The target is a protein-tyrosine-phosphatase from Chlamydomonadales.

Target sequence: MTVQYLEPSQLAAALRHPKTRDRVVVVDVRDEDFIGGHVKGAVNSPSEFWGNEPHVDSLINEHIAGKAEMVVVHCMFSQQRGPRCAMALARRLEAMEQPLSPIPQVFVLRGGFTSFVRTYKHEDDLVEGFDSKYH

Starting minibinder sequence: NEEPIELTLDQLEEVFNLIEELEKAKGKKEIVRIVEKILKVIEGAENPEKAFQFVMGAFREIAQSNGELAEIMHEAAEILKELFDAFRKRQ

Co-folded model of the target and the binder:
């Protein structure tokens, strides 16, 4: 399994298309910097909890299994927290004794939330709770 | 959508494990040793320049988000840049 980048425009298209939007799960691993908006529908799973395998398993079972074809992981900039959590998720999905159906592809949102919100901040179907004070 | 991260999954795991070691390093000699291992991963990447920038970005994010680790990450970044500059000259 590989982790791939996903561009902001590719995520926007996936979230908007009727055939894909219910099969995309966005995992936002921000913690205190989550304030000021987020991708609409994102699961907030702070990166500090990802050293715990049961935490990753709960995320998979509650939000990914039997549903996601794409899992998009990001933080504010996607430079450390996002890639690290995406790697951990991909490793756990590889290690499962029973592969998921469907088997999701893991992505990192290139440029993180700061890149996504720059383009989509006023698009209520993509960004929820935007507050320019924090950007 | 088709562009893999600059490092393979195995290389990413090795880099993040080495960064975790770096956070606990005691003294410059240990920092140099760990950074030299990180450089080896970068040298083995399909695109070493992009892999270098990825690791530098990770050091920067950690330094900005954790003041206690900032000095170690800045020192590691300086060492890695010096070592990678030497690698570039050999290319």
């Amino acid at each position: 399994m590989t982790v791939q980048y996903l561009e902001p425009s590719q995520l926007a298209a996936a979230l908007r298309h009727p055939k894909t939007r219910d099969r995309v799960v966005v995992v936002d691993v921000r913690d205190e910097d989550f304030i000021g908006g987020h991708v609409k529908g994102a699961v907030n799973s702070p990166s500090e909890f990802w050293g715990n395998e049961p935490h990753v398993d709960s995320l998979i079972n509650e939000h990914i299994a039997g549903k996601a074809e794409m899992v998009v992981v990001h933080c504010m900039f996607s430079q450390q927290r996002g890639p690290r959590c995406a790697m951990a998720l991909a490793r756990r999905l590889e290690a499962m004794e029973q592969p998921l159906s469907p088997i999701p592809q893991v992505f990192v949102l290139r440029g993180g939330f700061t890149s996504f919100v720059r383009t989509y901040k006023h698009e209520d179907d993509l960004v929820e709770g935007f507050d320019s004070k924090y950007h | 959508n088709e562009e893999p991260i600059e490092l393979t999954l195995d290389q990413l795991e090795e880099v993040f494990n080495l960064i975790e070691e770096l956070e606990k390093a005691k003294g410059k000699k240990e920092i140099v040793r760990i950074v030299e291992k990180i450089l080896k991963v970068i040298e083995g990447a399909e695109n070493p320049e992009k892999a270098f920038q990825f690791v530098m970005g990770a050091f920067r994010e950690i330094a900005q988000s954790n003041g206690e680790l900032a000095e170690i990450m800045h020192e590691a970044a300086e060492i890695l840049k010096e070592l990678f500059d030497a690698f570039r000259k050999r290319q």

All structures and binding outcomes here are computed predictions, and none has been tested by experiment.

## Mutant 1: F54→Q

Consider F54→Q, in the binder's helix 3, where phenylalanine rests against target P83. Does it raise, lower or preserve predicted binding?

It lowers it, so the starting design remains the parent sequence. No reliable bound arrangement emerges, perhaps because a polar amide is a poor partner for proline's nonpolar ring.

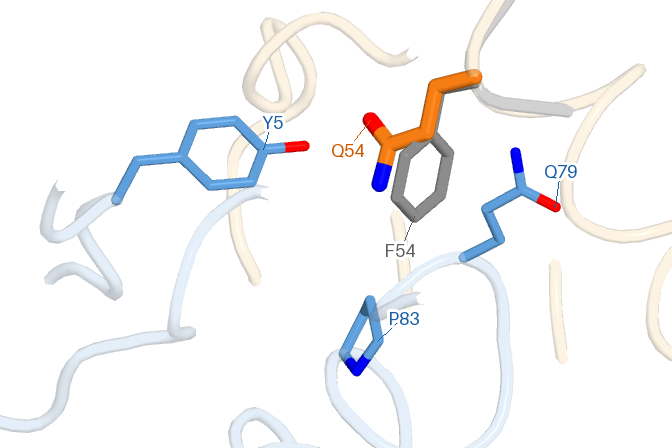
F54→Q near target Y5, Q79 and P83, with the old side chain gray, the new one orange and target residues blue. Throughout, dashed lines are the polar contacts of just the one model drawn; a bond that most other predictions lack is treated as absent in the text.

## Mutant 2: E61→W

Binder E61, in helix 3, lies against target Q80, hydrogen-bonds to its backbone and forms a salt bridge with target R81. Is E61→W at least as good as the parent sequence?

No, predicted binding falls far short, and the binder's placement is uncertain. Bulky, neutral tryptophan probably cannot replace the carboxylate's polar interactions.

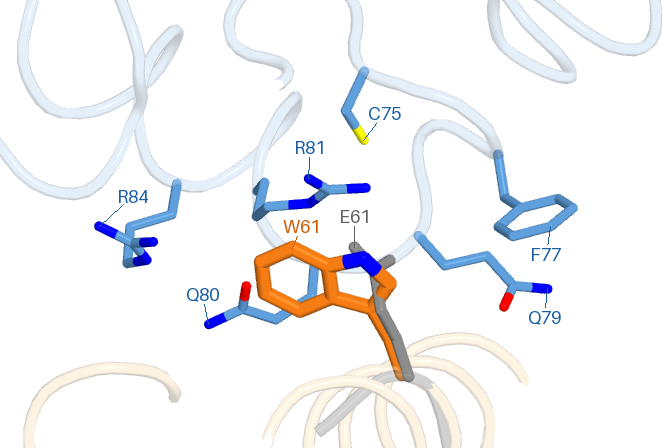
E61→W beside target F77, Q79, Q80 and R81.

## Mutant 3: L9→Q

In helix 1, binder L9 nestles against target M87, A90 and R91. Does L9→Q improve affinity?

No, predicted affinity drops sharply, with no convincing complex. Burying glutamine against these side chains likely costs it hydrogen bonds to water with little in return.

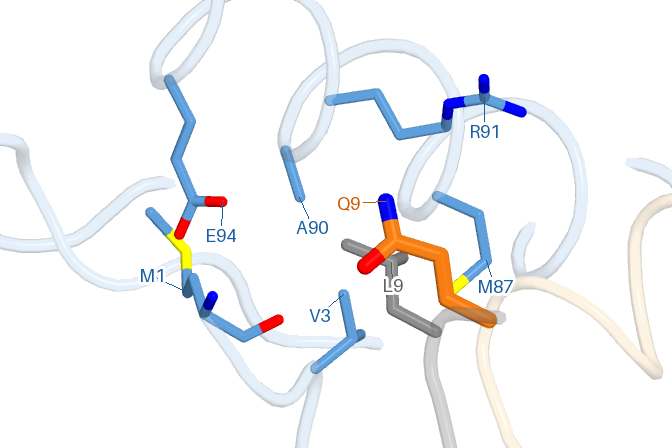
L9→Q among target M87, A90 and R91.

## Mutant 4: I62→S

Binder I62, in helix 3, leans on target Q80. Would I62→S hurt the binder's grip?

No, it is predicted to improve it, and S62 joins the parent sequence. Serine hydrogen-bonds to target Q80, which also gains packing from binder F16 and a backbone hydrogen bond from binder A58. Binder L9 adds a backbone hydrogen bond to target R91. A small polar residue may let the surfaces settle closer.

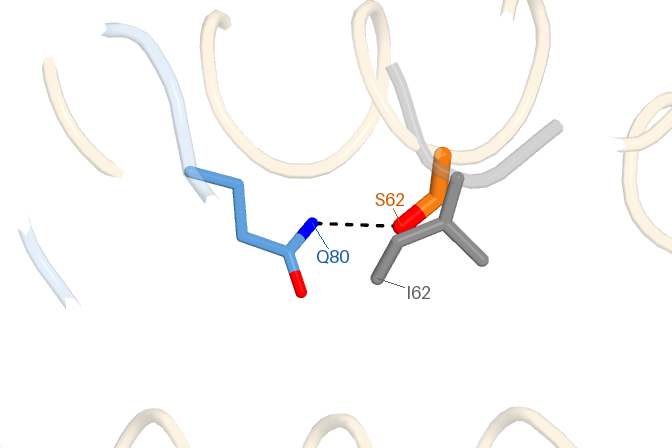
I62→S next to target Q80.

## Mutant 5: F16→M

From helix 1, binder F16 spans target Q80, P83, R84 and M87. Is F16→M favourable or unfavourable for binding?

It is predicted to be strongly unfavourable, leaving no dependable docking. Methionine is hydrophobic too, but its flexible chain presumably cannot reproduce the ring's fit.

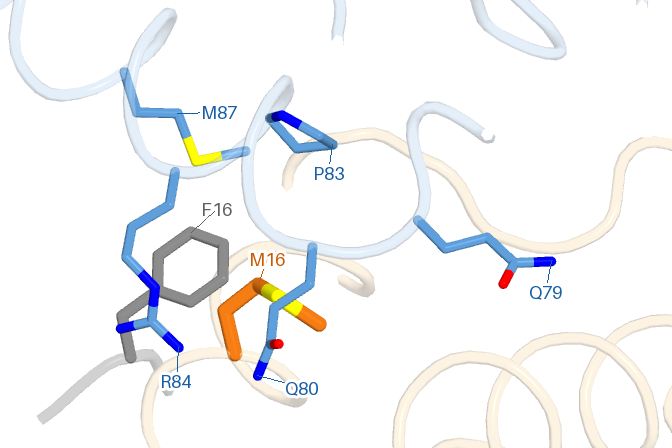
F16→M facing target Q80, P83, R84 and M87.

## Mutant 6: F54→L

Consider F54→L, another change to the binder ring that touches target P83. Does predicted binding rise, fall or hold?

It falls steeply, and the complex is poorly defined. Since glutamine and leucine both do worse, phenylalanine's size and flat shape seem to matter beyond hydrophobicity.

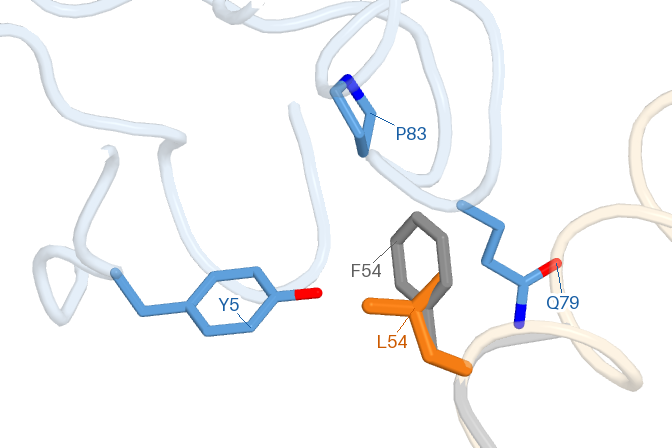
F54→L near target Y5, Q79 and P83.

## Mutant 7: E13→R

Binder E13, in helix 1, touches target M87 and pairs with the charge of target R91. With the parent sequence as the bar, does E13→R clear it?

No, modelled binding falls well below it, without a credible bound position. The reversed charge probably turns attraction to target R91 into repulsion.

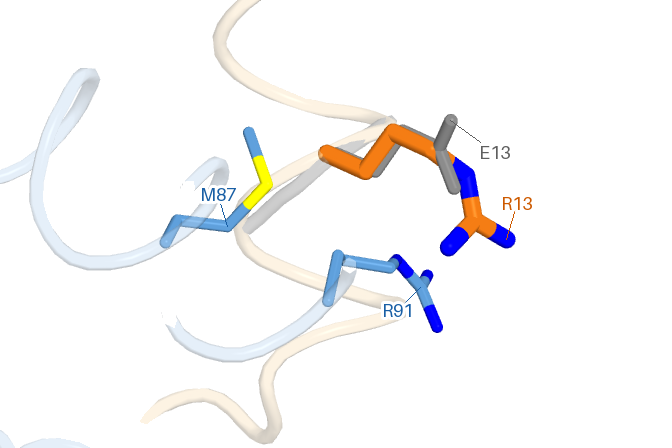
E13→R beside target M87 and R91.

## Mutant 8: E3→L

In the parent sequence, E3 of the binder's N-terminal loop only grazes target Q4, Y5 and R110. Does E3→L improve affinity?

No, predicted affinity is about steady, and E3 stays. Binder L3 makes a backbone-to-backbone hydrogen bond with target Y5. Such a bond needs no particular side chain, which may explain the tolerance.

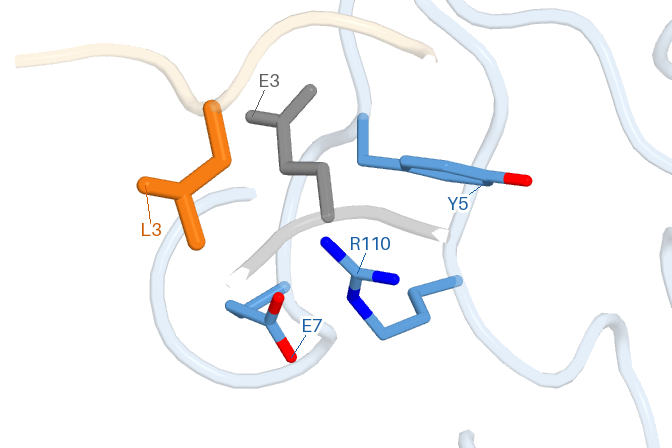
E3→L near target Y5, E7 and R110.

## Mutant 9: F16→D

F16→D puts aspartate where the binder's ring covers target Q80, P83, R84 and M87. Would it loosen the binder's hold?

Yes, binding is expected to weaken greatly, and no clear binding mode appears. Even with target R84 nearby, a short charged group likely cannot repay the lost packing.

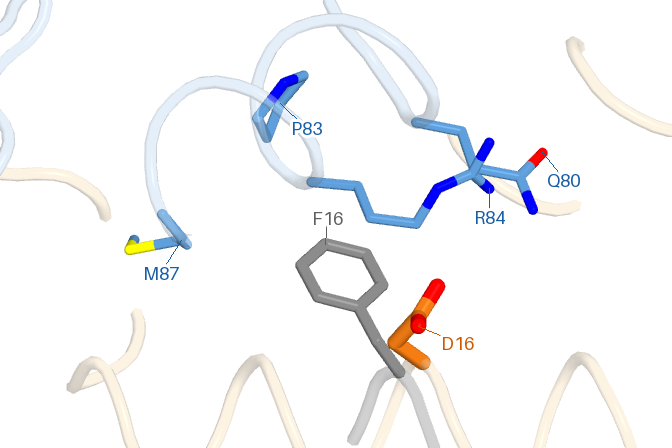
F16→D facing target Q80, P83, R84 and M87.

## Mutant 10: E2→D

Binder E2, in the N-terminal loop, just brushes target R110. Is E2→D favourable or unfavourable?

Neither: it looks neutral in the prediction and is not kept. Binder D2 makes only glancing contact with target Q4 and F107, so neither acid seems to contribute much.

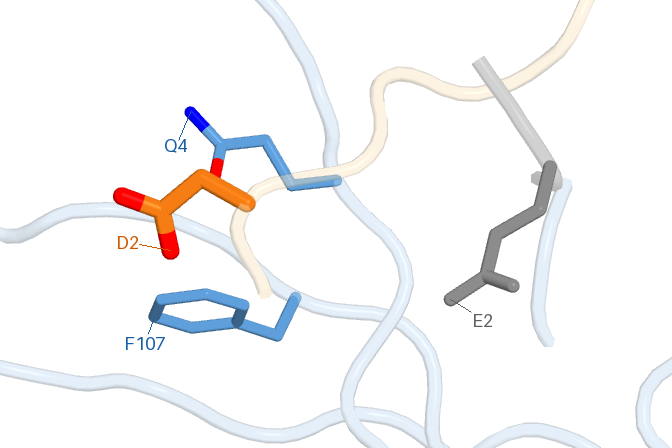
E2→D near target Q4 and F107.

## Mutant 11: D10→G

Consider D10→G in helix 1, where the binder's aspartate forms a salt bridge with target R91. Does it raise, lower or preserve binding?

It lowers predicted binding greatly, leaving the docking in doubt. Glycine cannot form the bridge, and its flexibility may also destabilise the helix.

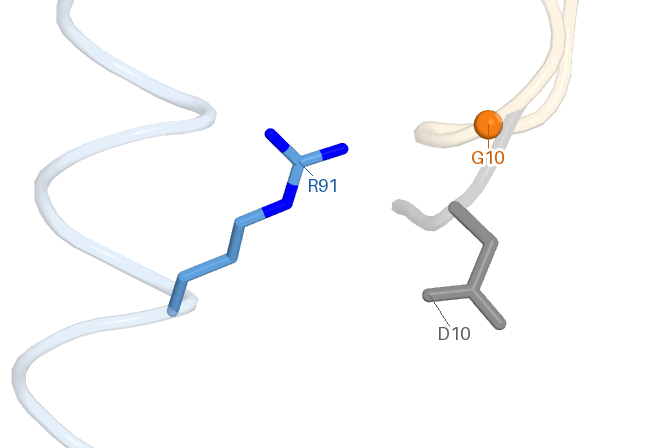
D10→G opposite target R91.

## Mutant 12: R60→K

Binder R60, in helix 3, scarcely reaches target Q79. Does R60→K measure up to the parent sequence?

Yes, it roughly matches it in predicted binding, though it is not carried forward. Lysine's contact with target Q79 is just as faint, while binder N1 gains a backbone hydrogen bond to target Q10. Keeping the charge at a marginal position probably changes little.

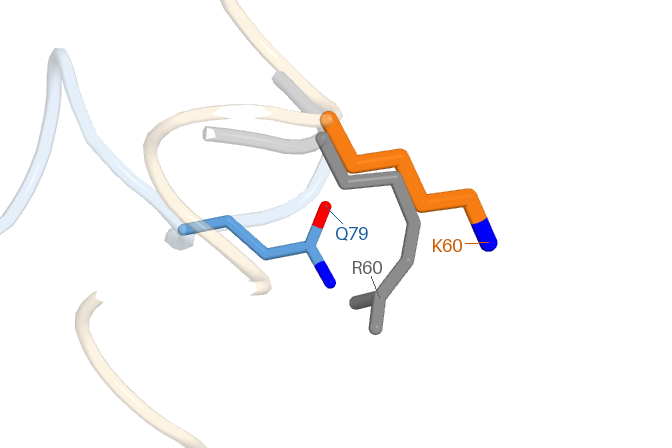
R60→K beside target Q79.

## Mutant 13: G57→S

Binder G57, also in helix 3, has only slight contact with target Q79. Does G57→S increase affinity?

No, computed affinity drops a long way, and the binder cannot be placed reliably. The old contact does not explain this, though there may be no room for a side chain.

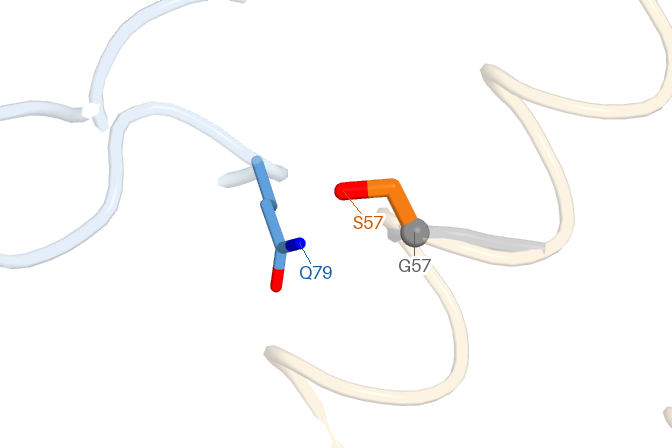
G57→S next to target Q79.

## Mutant 14: E61→H

Binder E61 now hydrogen-bonds to the backbone of target Q79, Q80 and R81, lies against both glutamines and forms a salt bridge with the arginine. Would E61→H hurt the binder's grip?

Yes, it is predicted to weaken it severely, with no trustworthy complex. Histidine is polar but mostly neutral, and probably cannot engage this loop as a carboxylate does.

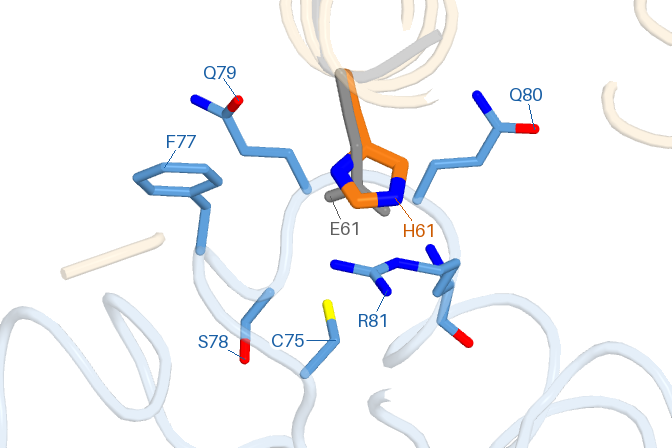
E61→H beside target Q79, Q80 and R81.

## Mutant 15: F16→Y

F16→Y adds a hydroxyl to the binder ring lying on target Q80, P83, R84 and M87. Is that favourable or unfavourable?

It is very unfavourable for predicted binding, and the bound geometry is unresolved. The hydroxyl may be crowded or buried without a partner. Together with methionine and aspartate, this suggests a site closely fitted to phenylalanine.

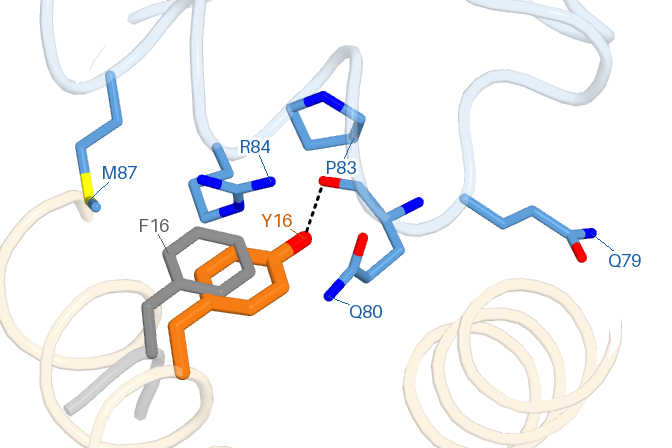
F16→Y facing target Q80, P83, R84 and M87.

## Mutant 16: E61→T

Consider E61→T, replacing the binder glutamate that engages target Q79, Q80 and R81. Does predicted binding rise, fall or hold?

It falls sharply, with no well-defined placement. Threonine is short and uncharged, and all three replacements point to a need for glutamate's charge, perhaps along with its reach.

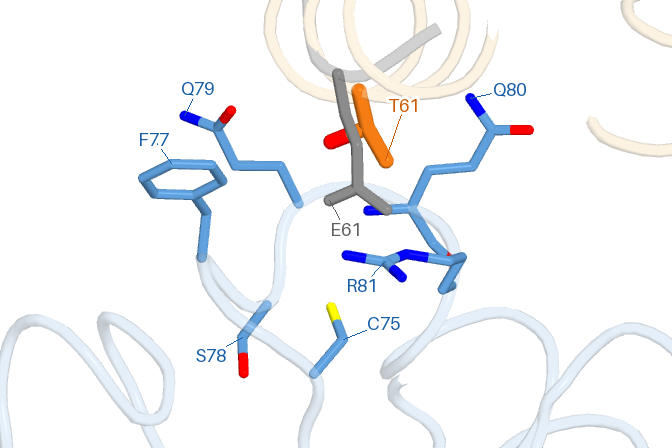
E61→T beside target Q79, Q80 and R81.

## Mutant 17: S65→H

Binder S65, in helix 3, has no consistent contact with the target. Is S65→H at least as good as the parent sequence?

Yes, it surpasses it in predicted binding and is carried forward with S62. Histidine hydrogen-bonds to target D31 and R81 and rests against that arginine. Its longer reach apparently outweighs the loss of backbone-mediated hydrogen bonds from binder L9, A58 and E61 to target R91, Q80 and R81, respectively.

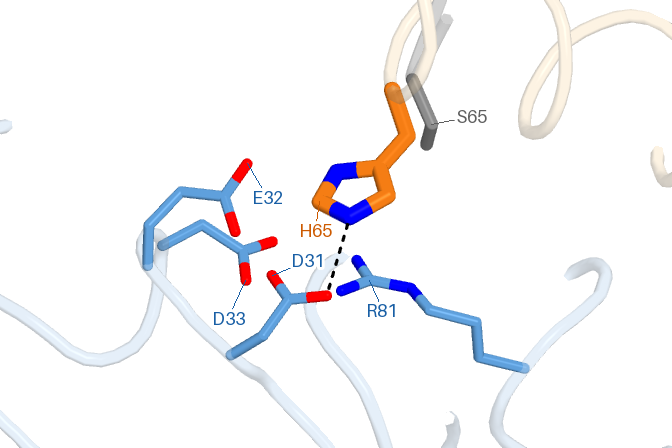
S65→H among target D31, D33 and R81.

## Mutant 18: I5→L

Binder I5, in the N-terminal loop, sits against target V3, Y5 and V108 and shares a backbone hydrogen bond with that V3. Does I5→L improve affinity?

Yes, predicted affinity improves greatly, and the mutation is kept. Leucine retains those contacts and also reaches target Q4, while binder E6 now presses against target Y5. Moving the side chain's branch away from the backbone may help the loop lie snugly.

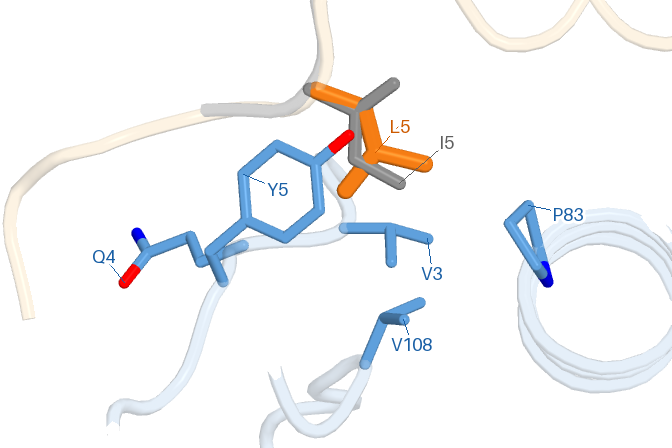
I5→L against target V3, Q4, Y5 and V108.

## What this target wants from a binder

The best design carries I5→L/I62→S/S65→H. Its interface is confidently modelled, and its predicted binding is far better than the start's.

Final sequence: NEEPLELTLDQLEEVFNLIEELEKAKGKKEIVRIVEKILKVIEGAENPEKAFQFVMGAFRESAQHNGELAEIMHEAAEILKELFDAFRKRQ

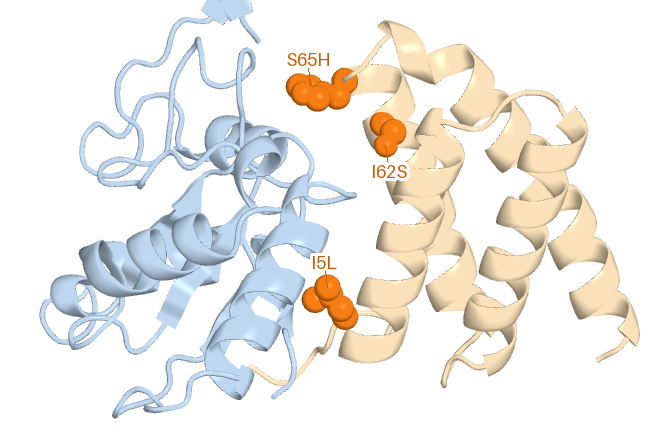
The final complex, with the target pale blue, the binder pale orange and the mutated side chains as orange spheres.

In the binder's N-terminal loop, the predictions favour leucine at 5, against target V3, Q4, Y5 and V108, supported by backbone pairing. In helix 1, they favour leucine at 9 against target M87 and A90, and acids at 10 and 13 facing target R91. Phenylalanines at binder positions 16 and 54 are preferred around target P83.

Further along helix 3, the preference turns polar: glutamate at 61 for the target's Q79–R81 loop, serine at 62 for target Q80, and histidine at 65 for target D31 and R81. Binder positions 2, 3 and 60 each tolerate the one mutation tried.

The predictions argue against replacing either key phenylalanine, even with something similar, making binder position 9 polar, enlarging binder G57, or giving up the binder's negative charge at 10, 13 or 61.